# Reading an Interface One Mutation at a Time: A Minibinder on an HTH cro/C1-Type Domain

The target is an HTH cro/C1-type domain-containing protein, from a family best known for binding DNA. The binder covers a surface built from two helical stretches and the loops beside them. Much of it is basic: K16, K22, R33 and K36 all carry positive charge. Between them lie small or polar residues (T18, S27, T28, G29, G32) and a greasier patch where W3 meets I31.

Target sequence: MFWDNFKKICDEKGLKPTPVLKECGISTGSIGRWQKGASPYADAVLTIAEYLNCSTDVLLRGSEYIRSGENQVSSDELKMLEMYRYLPEASQEFIYDSIEAAYEKEIKRKEASSQSLA

The binder is an 83-residue minibinder.

Starting binder sequence: SMSYEELREKILKILEEQAKSGKMKGEDSLEDILLTILYLAEEEDSDEEFVDEVLVENGFSEERREKVKSLVREYKEEKRAAQ

The predicted pose of the binder on its target:
Amino acid sequence: MFWDNFKKICDEKGLKPTPVLKECGISTGSIGRWQKGASPYADAVLTIAEYLNCSTDVLLRGSEYIRSGENQVSSDELKMLEMYRYLPEASQEFIYDSIEAAYEKEIKRKEASSQSLA
Amino acid sequence: SMSYEELREKILKILEEQAKSGKMKGEDSLEDILLTILYLAEEEDSDEEFVDEVLVENGFSEERREKVKSLVREYKEEKRAAQ
């Protein structure tokens, strides 16, 4: 529930719930409703998430939400992207062309296997 | 010293008096308002201003707000002395 998740995040960051709500300009008068499982209006949740530097999913769900069928980008993949973005344009073009060539070759290999089985 | 349950009952009576006057405002039920006030009474970092703001938002007269704040103040003082 929102209130439990909010308290947990505040505790992890060394903050107290009531002062955080005050800093966000959000009334404390709804705490009783939130303790019973209600959530704030969406704009209040967005403001709190921004203040705490966390996602709205952590506040509302207690964890990040990953849509079914989507892959998360790994830390290694993020590091590869950072290094790629640092390189000069000519190096970026070379790397992109190499990845594209390898990818297209693999797609054709998989298509050939599927068609020969038909 | 005043127990949590005694505090709850005394505050509930004041909330019921306010509801009978027809001056209750907002979307919160008496129970929701009570739970908010009880949470603030237990939190060491809250003060009477937080309690007062809740009561103002719900249309309480100055007299009733002072009664509730006085109960919360007494509860907090006794709790600190008993630690």

In the starting model, the binder's helix 2 ran across the centre of the site. Its E31 and D32 formed salt bridges with target K36, L35 packed against K36, T36 hydrogen-bonded to the backbone of G29 and G32, and Y39 covered W3, I31 and Q35. D28, in the loop before that helix, paired with R33. Beyond it, E43 and D45 met T18 and K16 from a loop, while F50, V54 and E57 reached the target from helix 3.

Structures and outcomes alike are computed here; nothing was measured. Each round tested a mutation against the incumbent, the best design so far, and only a variant predicted to be better replaced it.

## 1. E53Q

Following E53Q, the target was predicted to be bound as well as by the incumbent, which stayed in place. Position 53 is on helix 3 of the binder, where the glutamate only grazed target K22. The neutral glutamine made no lasting contact. So slight a starting contact probably left little to lose.

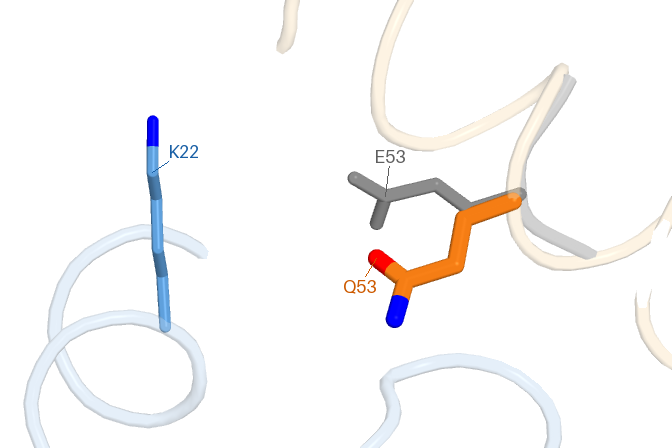
Close-up of E53Q near target K22, with the old side chain in gray, the new one in orange and the target residue in blue. Throughout, dashed lines are the polar contacts of just the one model drawn; the discussion ignores those that don't recur across predictions.

## 2. Y39E/E43Y

With Y39E/E43Y, the binder was expected to bind less tightly, so neither mutation was kept. Y39, on helix 2, had packed on target W3, I31 and Q35; E43, in the following loop, had hydrogen-bonded to T18. The model placed neither new side chain reliably. A charged glutamate is a poor substitute for an aromatic ring beside W3 and I31, which may be part of the reason, but the pair was tested together and the blame cannot be divided.

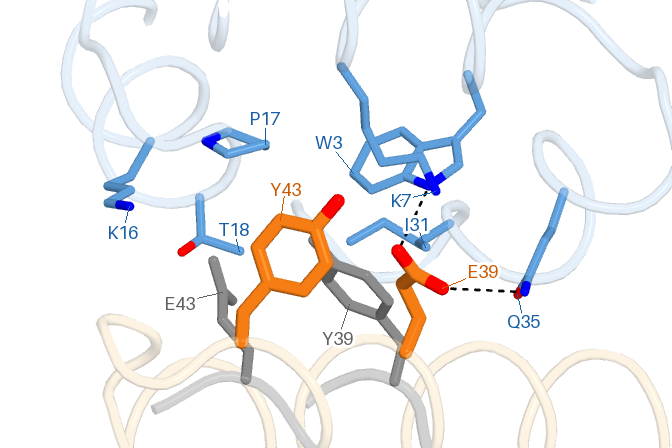
Close-up of Y39E/E43Y, with target residues W3, K7, K16, P17, T18, I31 and Q35.

## 3. T36Q/Y39A

Variant T36Q/Y39A behaved, in the prediction, as a severely compromised binder, and the incumbent was retained. Both positions are on helix 2. T36 had sat against target G29 and hydrogen-bonded to the backbone of G29 and G32, while Y39 had covered W3, I31 and Q35. Neither replacement had a trustworthy position. Glutamine is bulkier than threonine and alanine far smaller than tyrosine, so both sites plausibly suffered, though this round cannot say which mattered more.

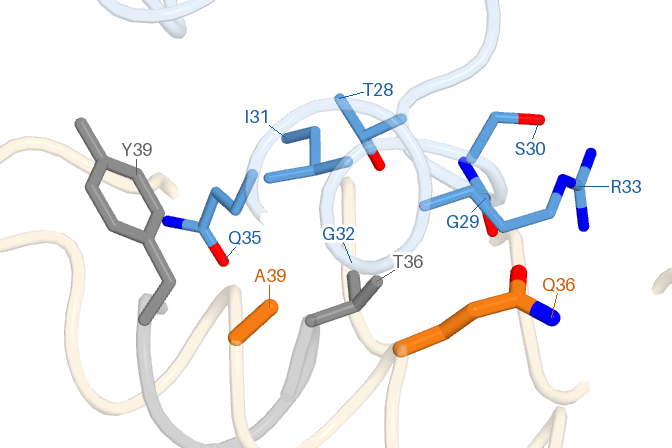
Close-up of T36Q/Y39A, with target residues T28, G29, S30, I31, G32, R33 and Q35.

## 4. L40F

Grafting L40F onto the incumbent was predicted to leave its grip on the target unchanged, and L40 remained. This helix 2 leucine had only brushed target T18. The larger, aromatic phenylalanine packed on T28 and I31 instead. The contacts do not explain why this extra packing brought no predicted gain; it is a reminder that more contact is not automatically tighter binding.

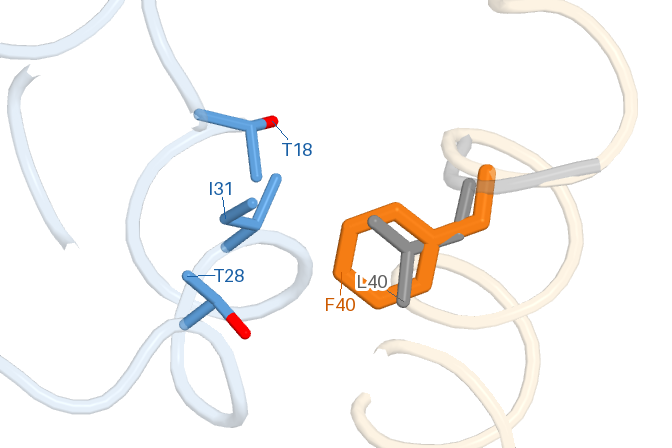
Close-up of L40F, with target residues T18, T28 and I31.

## 5. E27K

The E27K variant was predicted to bind the target about as well, so the incumbent did not change. E27 lies in the loop before helix 2, where it made marginal contact with target Y41. Lysine reversed the charge and found no stable partner. The likely reading is that this side chain was contributing little in the starting model.

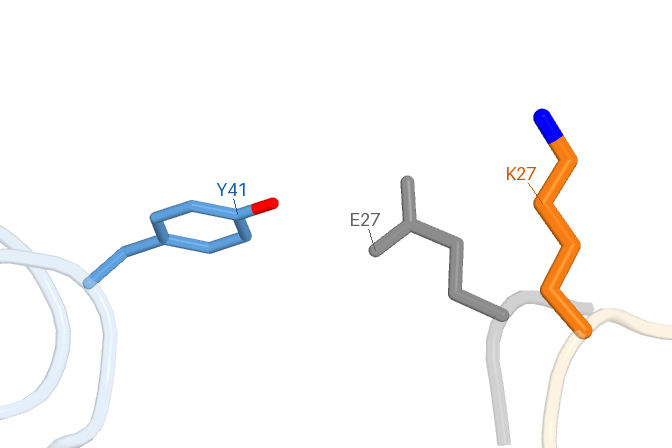
Close-up of E27K, with target residue Y41.

## 6. Y39Q

Against the incumbent, the Y39Q variant was predicted to lose on affinity, and Y39 was kept. Here the helix 2 tyrosine changed alone. Its packing on target W3, I31 and Q35 gave way to a glutamine whose placement was uncertain. Glutamine is polar and has no ring, so it probably cannot cover W3 and I31 as tyrosine does. Because nothing else was altered, this loss does belong to position 39.

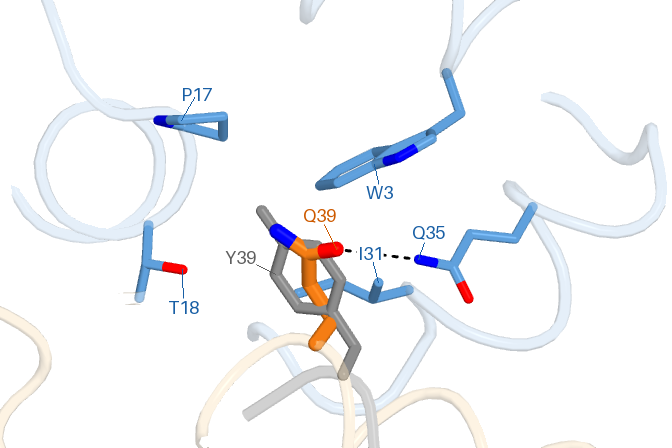
Close-up of Y39Q, with target residues W3, P17, T18, I31 and Q35.

## 7. S29A

Following S29A, the target was predicted to be bound as well as by the incumbent, which carried on unaltered. S29 is in the loop before helix 2 and had no lasting contact with the target, nor did the alanine. Nearby, the binder's D28 lost its salt bridge with target R33, while L35 gained packing on G32. Those shifts may have offset each other, or neither may have weighed much.

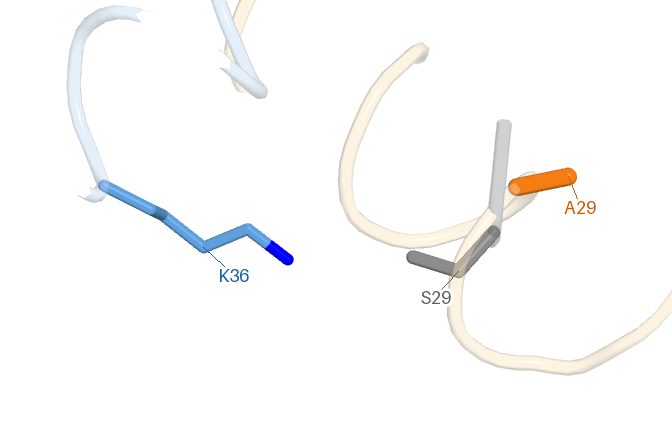
Close-up of S29A, with target residue K36.

## 8. D28H/D32W

With D28H/D32W, the binder was expected to bind less tightly, and both aspartates stayed. D28, in the loop, had paired with target R33; D32, on helix 2, had packed on R33 and formed a salt bridge with K36. Neither replacement settled into a dependable position. The double mutation removed two negative charges facing a basic patch, which probably hurt, but the two effects were not separated.

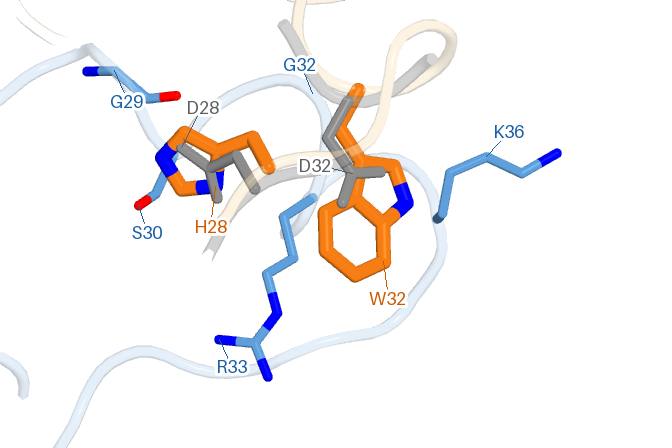
Close-up of D28H/D32W, with target residues G29, S30, G32, R33 and K36.

## 9. D28N/F50D

Variant D28N/F50D behaved, in the prediction, as a greatly improved binder and became the new incumbent, carrying both mutations forward. In the loop, N28 replaced a salt bridge to target R33 with a hydrogen bond and packing on the same residue. On helix 3, F50 had packed on T18, K22 and T28; D50 formed a salt bridge with K22. Elsewhere, E31 packed on K36 and L35 on G32, while Y39 lost its contact with Q35. Placing a negative charge by K22 is a plausible source of the gain, but the mutations arrived together and the credit stays shared.

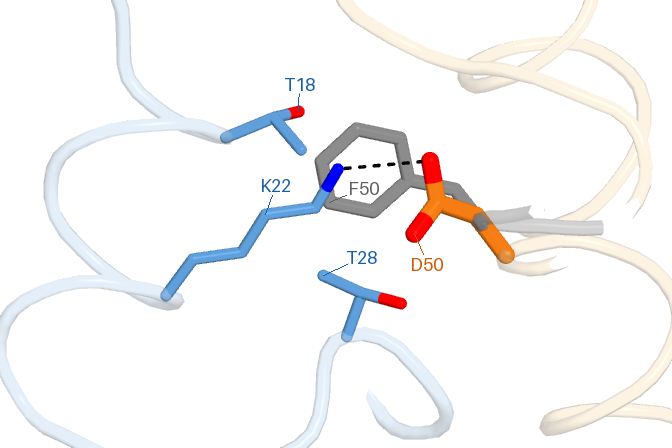
Close-up of F50D, with target residues T18, K22 and T28.

## 10. D50K

Grafting D50K onto the incumbent was predicted to loosen its grip on the target severely, so D50 was kept. The aspartate's salt bridge with target K22 disappeared, and the new lysine packed on T18. The binder's D45 also lost its packing on P19. Lysine puts a positive charge where the target already has one, and repulsion from K22 is the likely problem. This single mutation shows that the charge at position 50 matters in the new design.

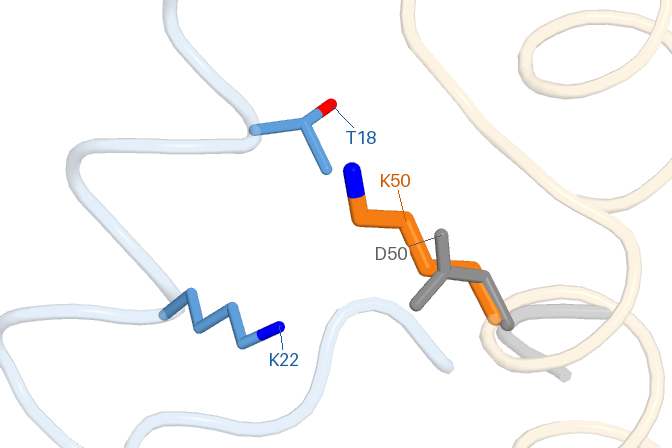
Close-up of D50K, with target residues T18 and K22.

## 11. L30P

The L30P variant was predicted to bind the target better, and P30 joined the incumbent. Position 30 is on helix 2, but neither leucine nor proline had a steady contact with the target. The only recorded change was a loss: E31 no longer packed on K36. The contacts therefore do not explain the gain. An effect on the binder's own shape is possible, but nothing here demonstrates it.

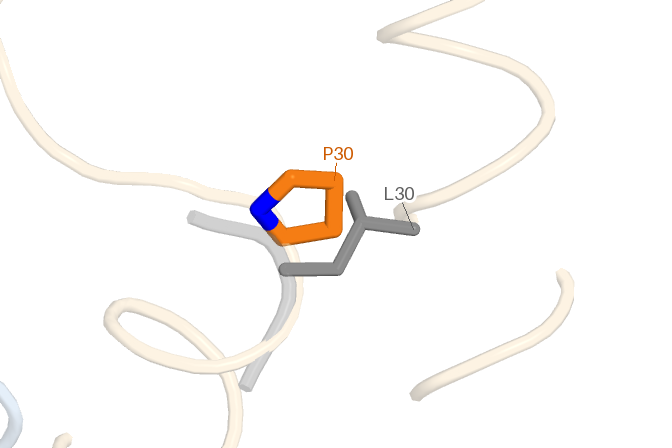
Close-up of L30P, where no target residue is close enough to be drawn.

## 12. D32E

Against the incumbent, the D32E variant was predicted to tie on affinity, and D32 remained. On helix 2, the aspartate had packed on target R33 and formed a salt bridge with K36. The longer glutamate packed on G32 and R33 without that salt bridge, and N28 lost its hydrogen bond to R33. Keeping the negative charge in this basic neighborhood may have compensated for the rearrangement.

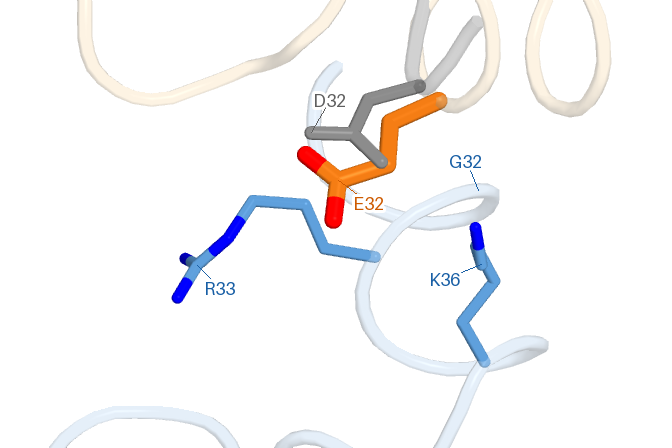
Close-up of D32E, with target residues G32, R33 and K36.

## 13. T36H/D45I

Following T36H/D45I, the target was predicted to be bound far worse than by the incumbent, which was left as it was. T36, on helix 2, had hydrogen-bonded to the backbone of target G29 and G32 and packed on G29; D45, in the loop beyond, had packed on P19. Neither new side chain could be located with confidence. Histidine is much larger than threonine, a likely handicap beside the glycines, but D45I may have contributed too.

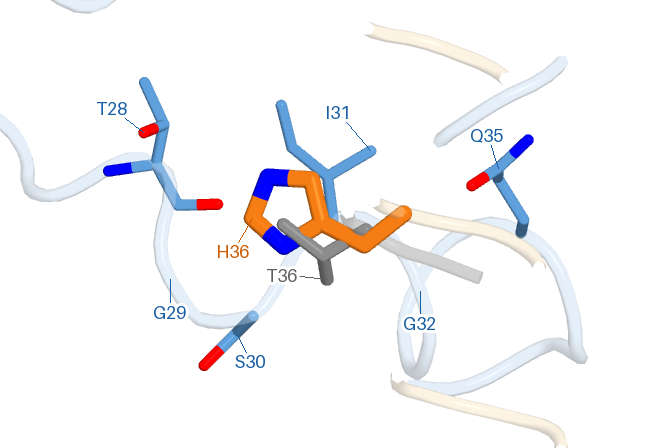
Close-up of T36H, with target residues T28, G29, S30, I31, G32 and Q35.

## 14. E27L

With E27L, the binder was expected to bind just as tightly, so E27 was kept. By now this loop glutamate had a salt bridge with target R33 and a hydrogen bond to Y41. Leucine can make neither, but it packed on R33. That packing may have made up for the lost polar contacts, and the tie suggests a forgiving position.

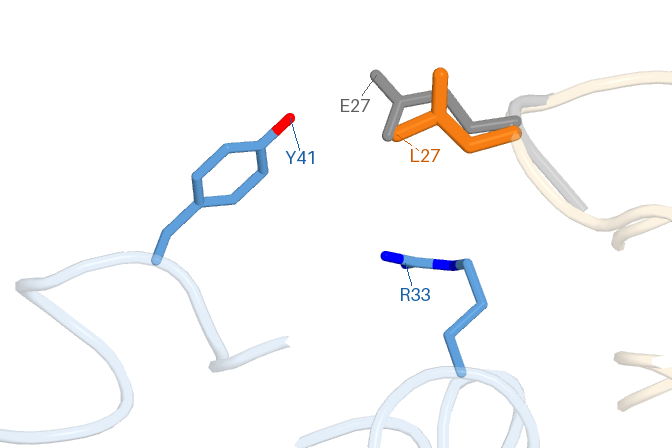
Close-up of E27L, with target residues R33 and Y41.

## 15. E43T

Variant E43T behaved, in the prediction, as a binder equivalent to the incumbent, and E43 stayed. In the current model this loop glutamate only skimmed target K16 and T18. Threonine, smaller and uncharged, touched T18 just as lightly, while the binder's D45 gained packing on K16. With weak contact before and after, a tie is unsurprising.

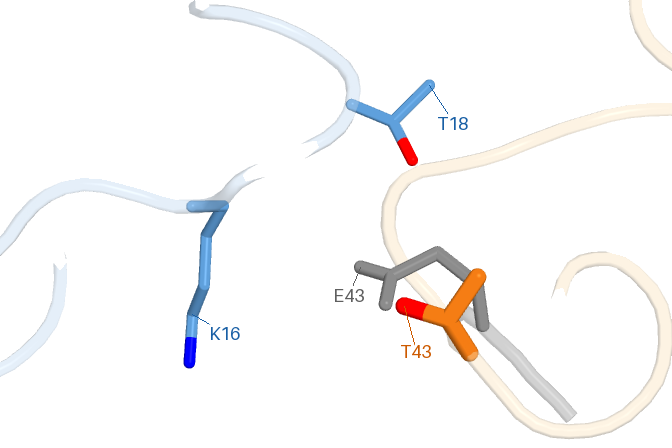
Close-up of E43T, with target residues K16 and T18.

## 16. T36I

Grafting T36I onto the incumbent was predicted to loosen its grip on the target severely, so T36 was retained. This time the helix 2 threonine changed alone. It had packed on target G29 and hydrogen-bonded to the backbone of G29 and G32; the isoleucine had no dependable placement. Isoleucine is bulkier and its side chain cannot hydrogen-bond, and either fault could account for the loss.

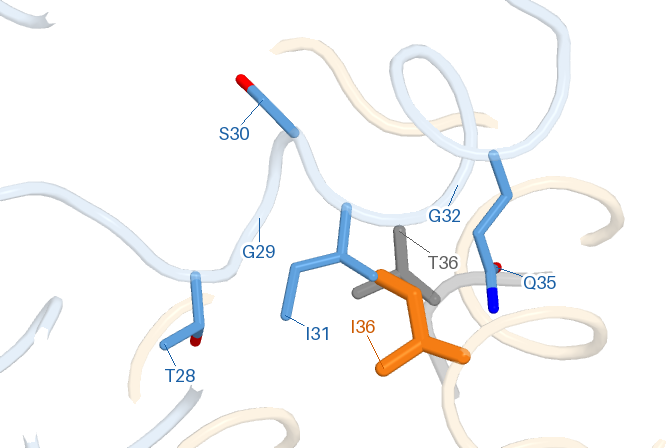
Close-up of T36I, with target residues T28, G29, S30, I31, G32 and Q35.

## 17. E43D

The E43D variant was predicted to bind the target better, and D43 entered the incumbent. The loop glutamate had made only glancing contact with target K16 and T18. The shorter aspartate kept the negative charge and hydrogen-bonded to T18, while D45 gained packing on K16. Since E43T brought the same D45 contact but only a tie, the hydrogen bond with T18 is the likelier contributor.

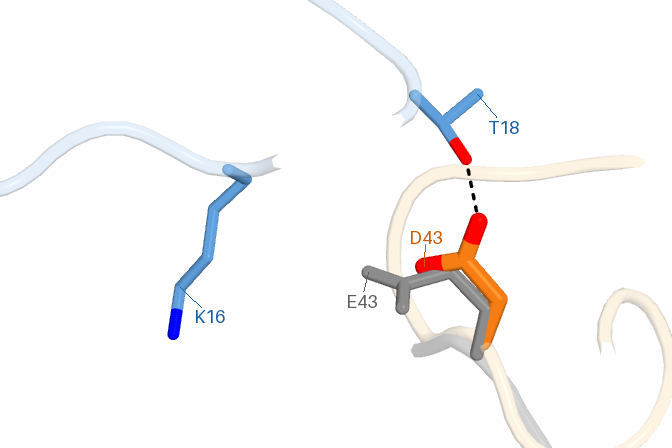
Close-up of E43D, with target residues K16 and T18.

## The final design

The best design overall was the incumbent after E43D. It carried D28N, L30P, E43D and F50D, and was predicted to bind far better than the starting design.

Final binder sequence: SMSYEELREKILKILEEQAKSGKMKGENSPEDILLTILYLAEDEDSDEEDVDEVLVENGFSEERREKVKSLVREYKEEKRAAQ

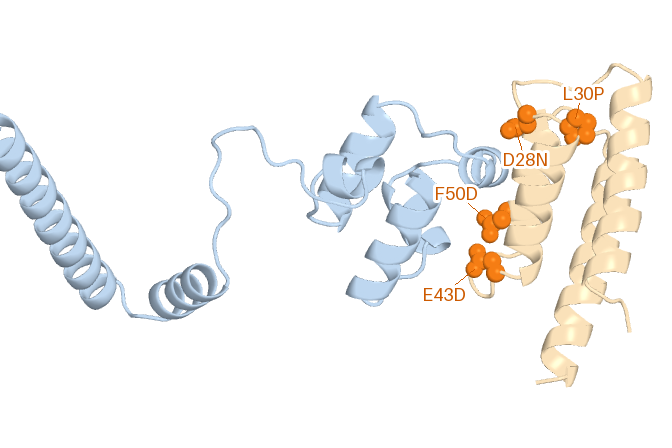
The whole final complex, with the target in pale blue, the binder in pale orange and the side chains that differ from the start as orange spheres.

## What this target wants from a binder

The predictions favor a helix laid across G29 to K36 of the target, with a small hydrogen-bonding residue at its centre. Threonine at binder position 36 fits that role; isoleucine alone was predicted to be far worse, and glutamine and histidine fared as badly in pairs. One turn further on, position 39 favors tyrosine over W3 and I31. Glutamine alone cost predicted affinity, and the pairs containing glutamate or alanine also lost.

Around that core, the predictions favor acidic side chains facing the basic residues. At position 50, aspartate opposite K22 was strongly preferred to lysine, although its advantage over phenylalanine was never isolated from D28N. At position 32, aspartate and glutamate were equivalent beside R33 and K36; tryptophan appeared only in a losing pair. At position 43, aspartate near T18 was favored over glutamate, with threonine no better than glutamate.

Position 27 tolerated lysine in the starting design and leucine in a later one, so it offers little leverage. Proline at position 30 helped for reasons the contacts do not reveal. The main things to avoid are bulk at position 36, loss of the aromatic ring at position 39 and positive charge beside K22.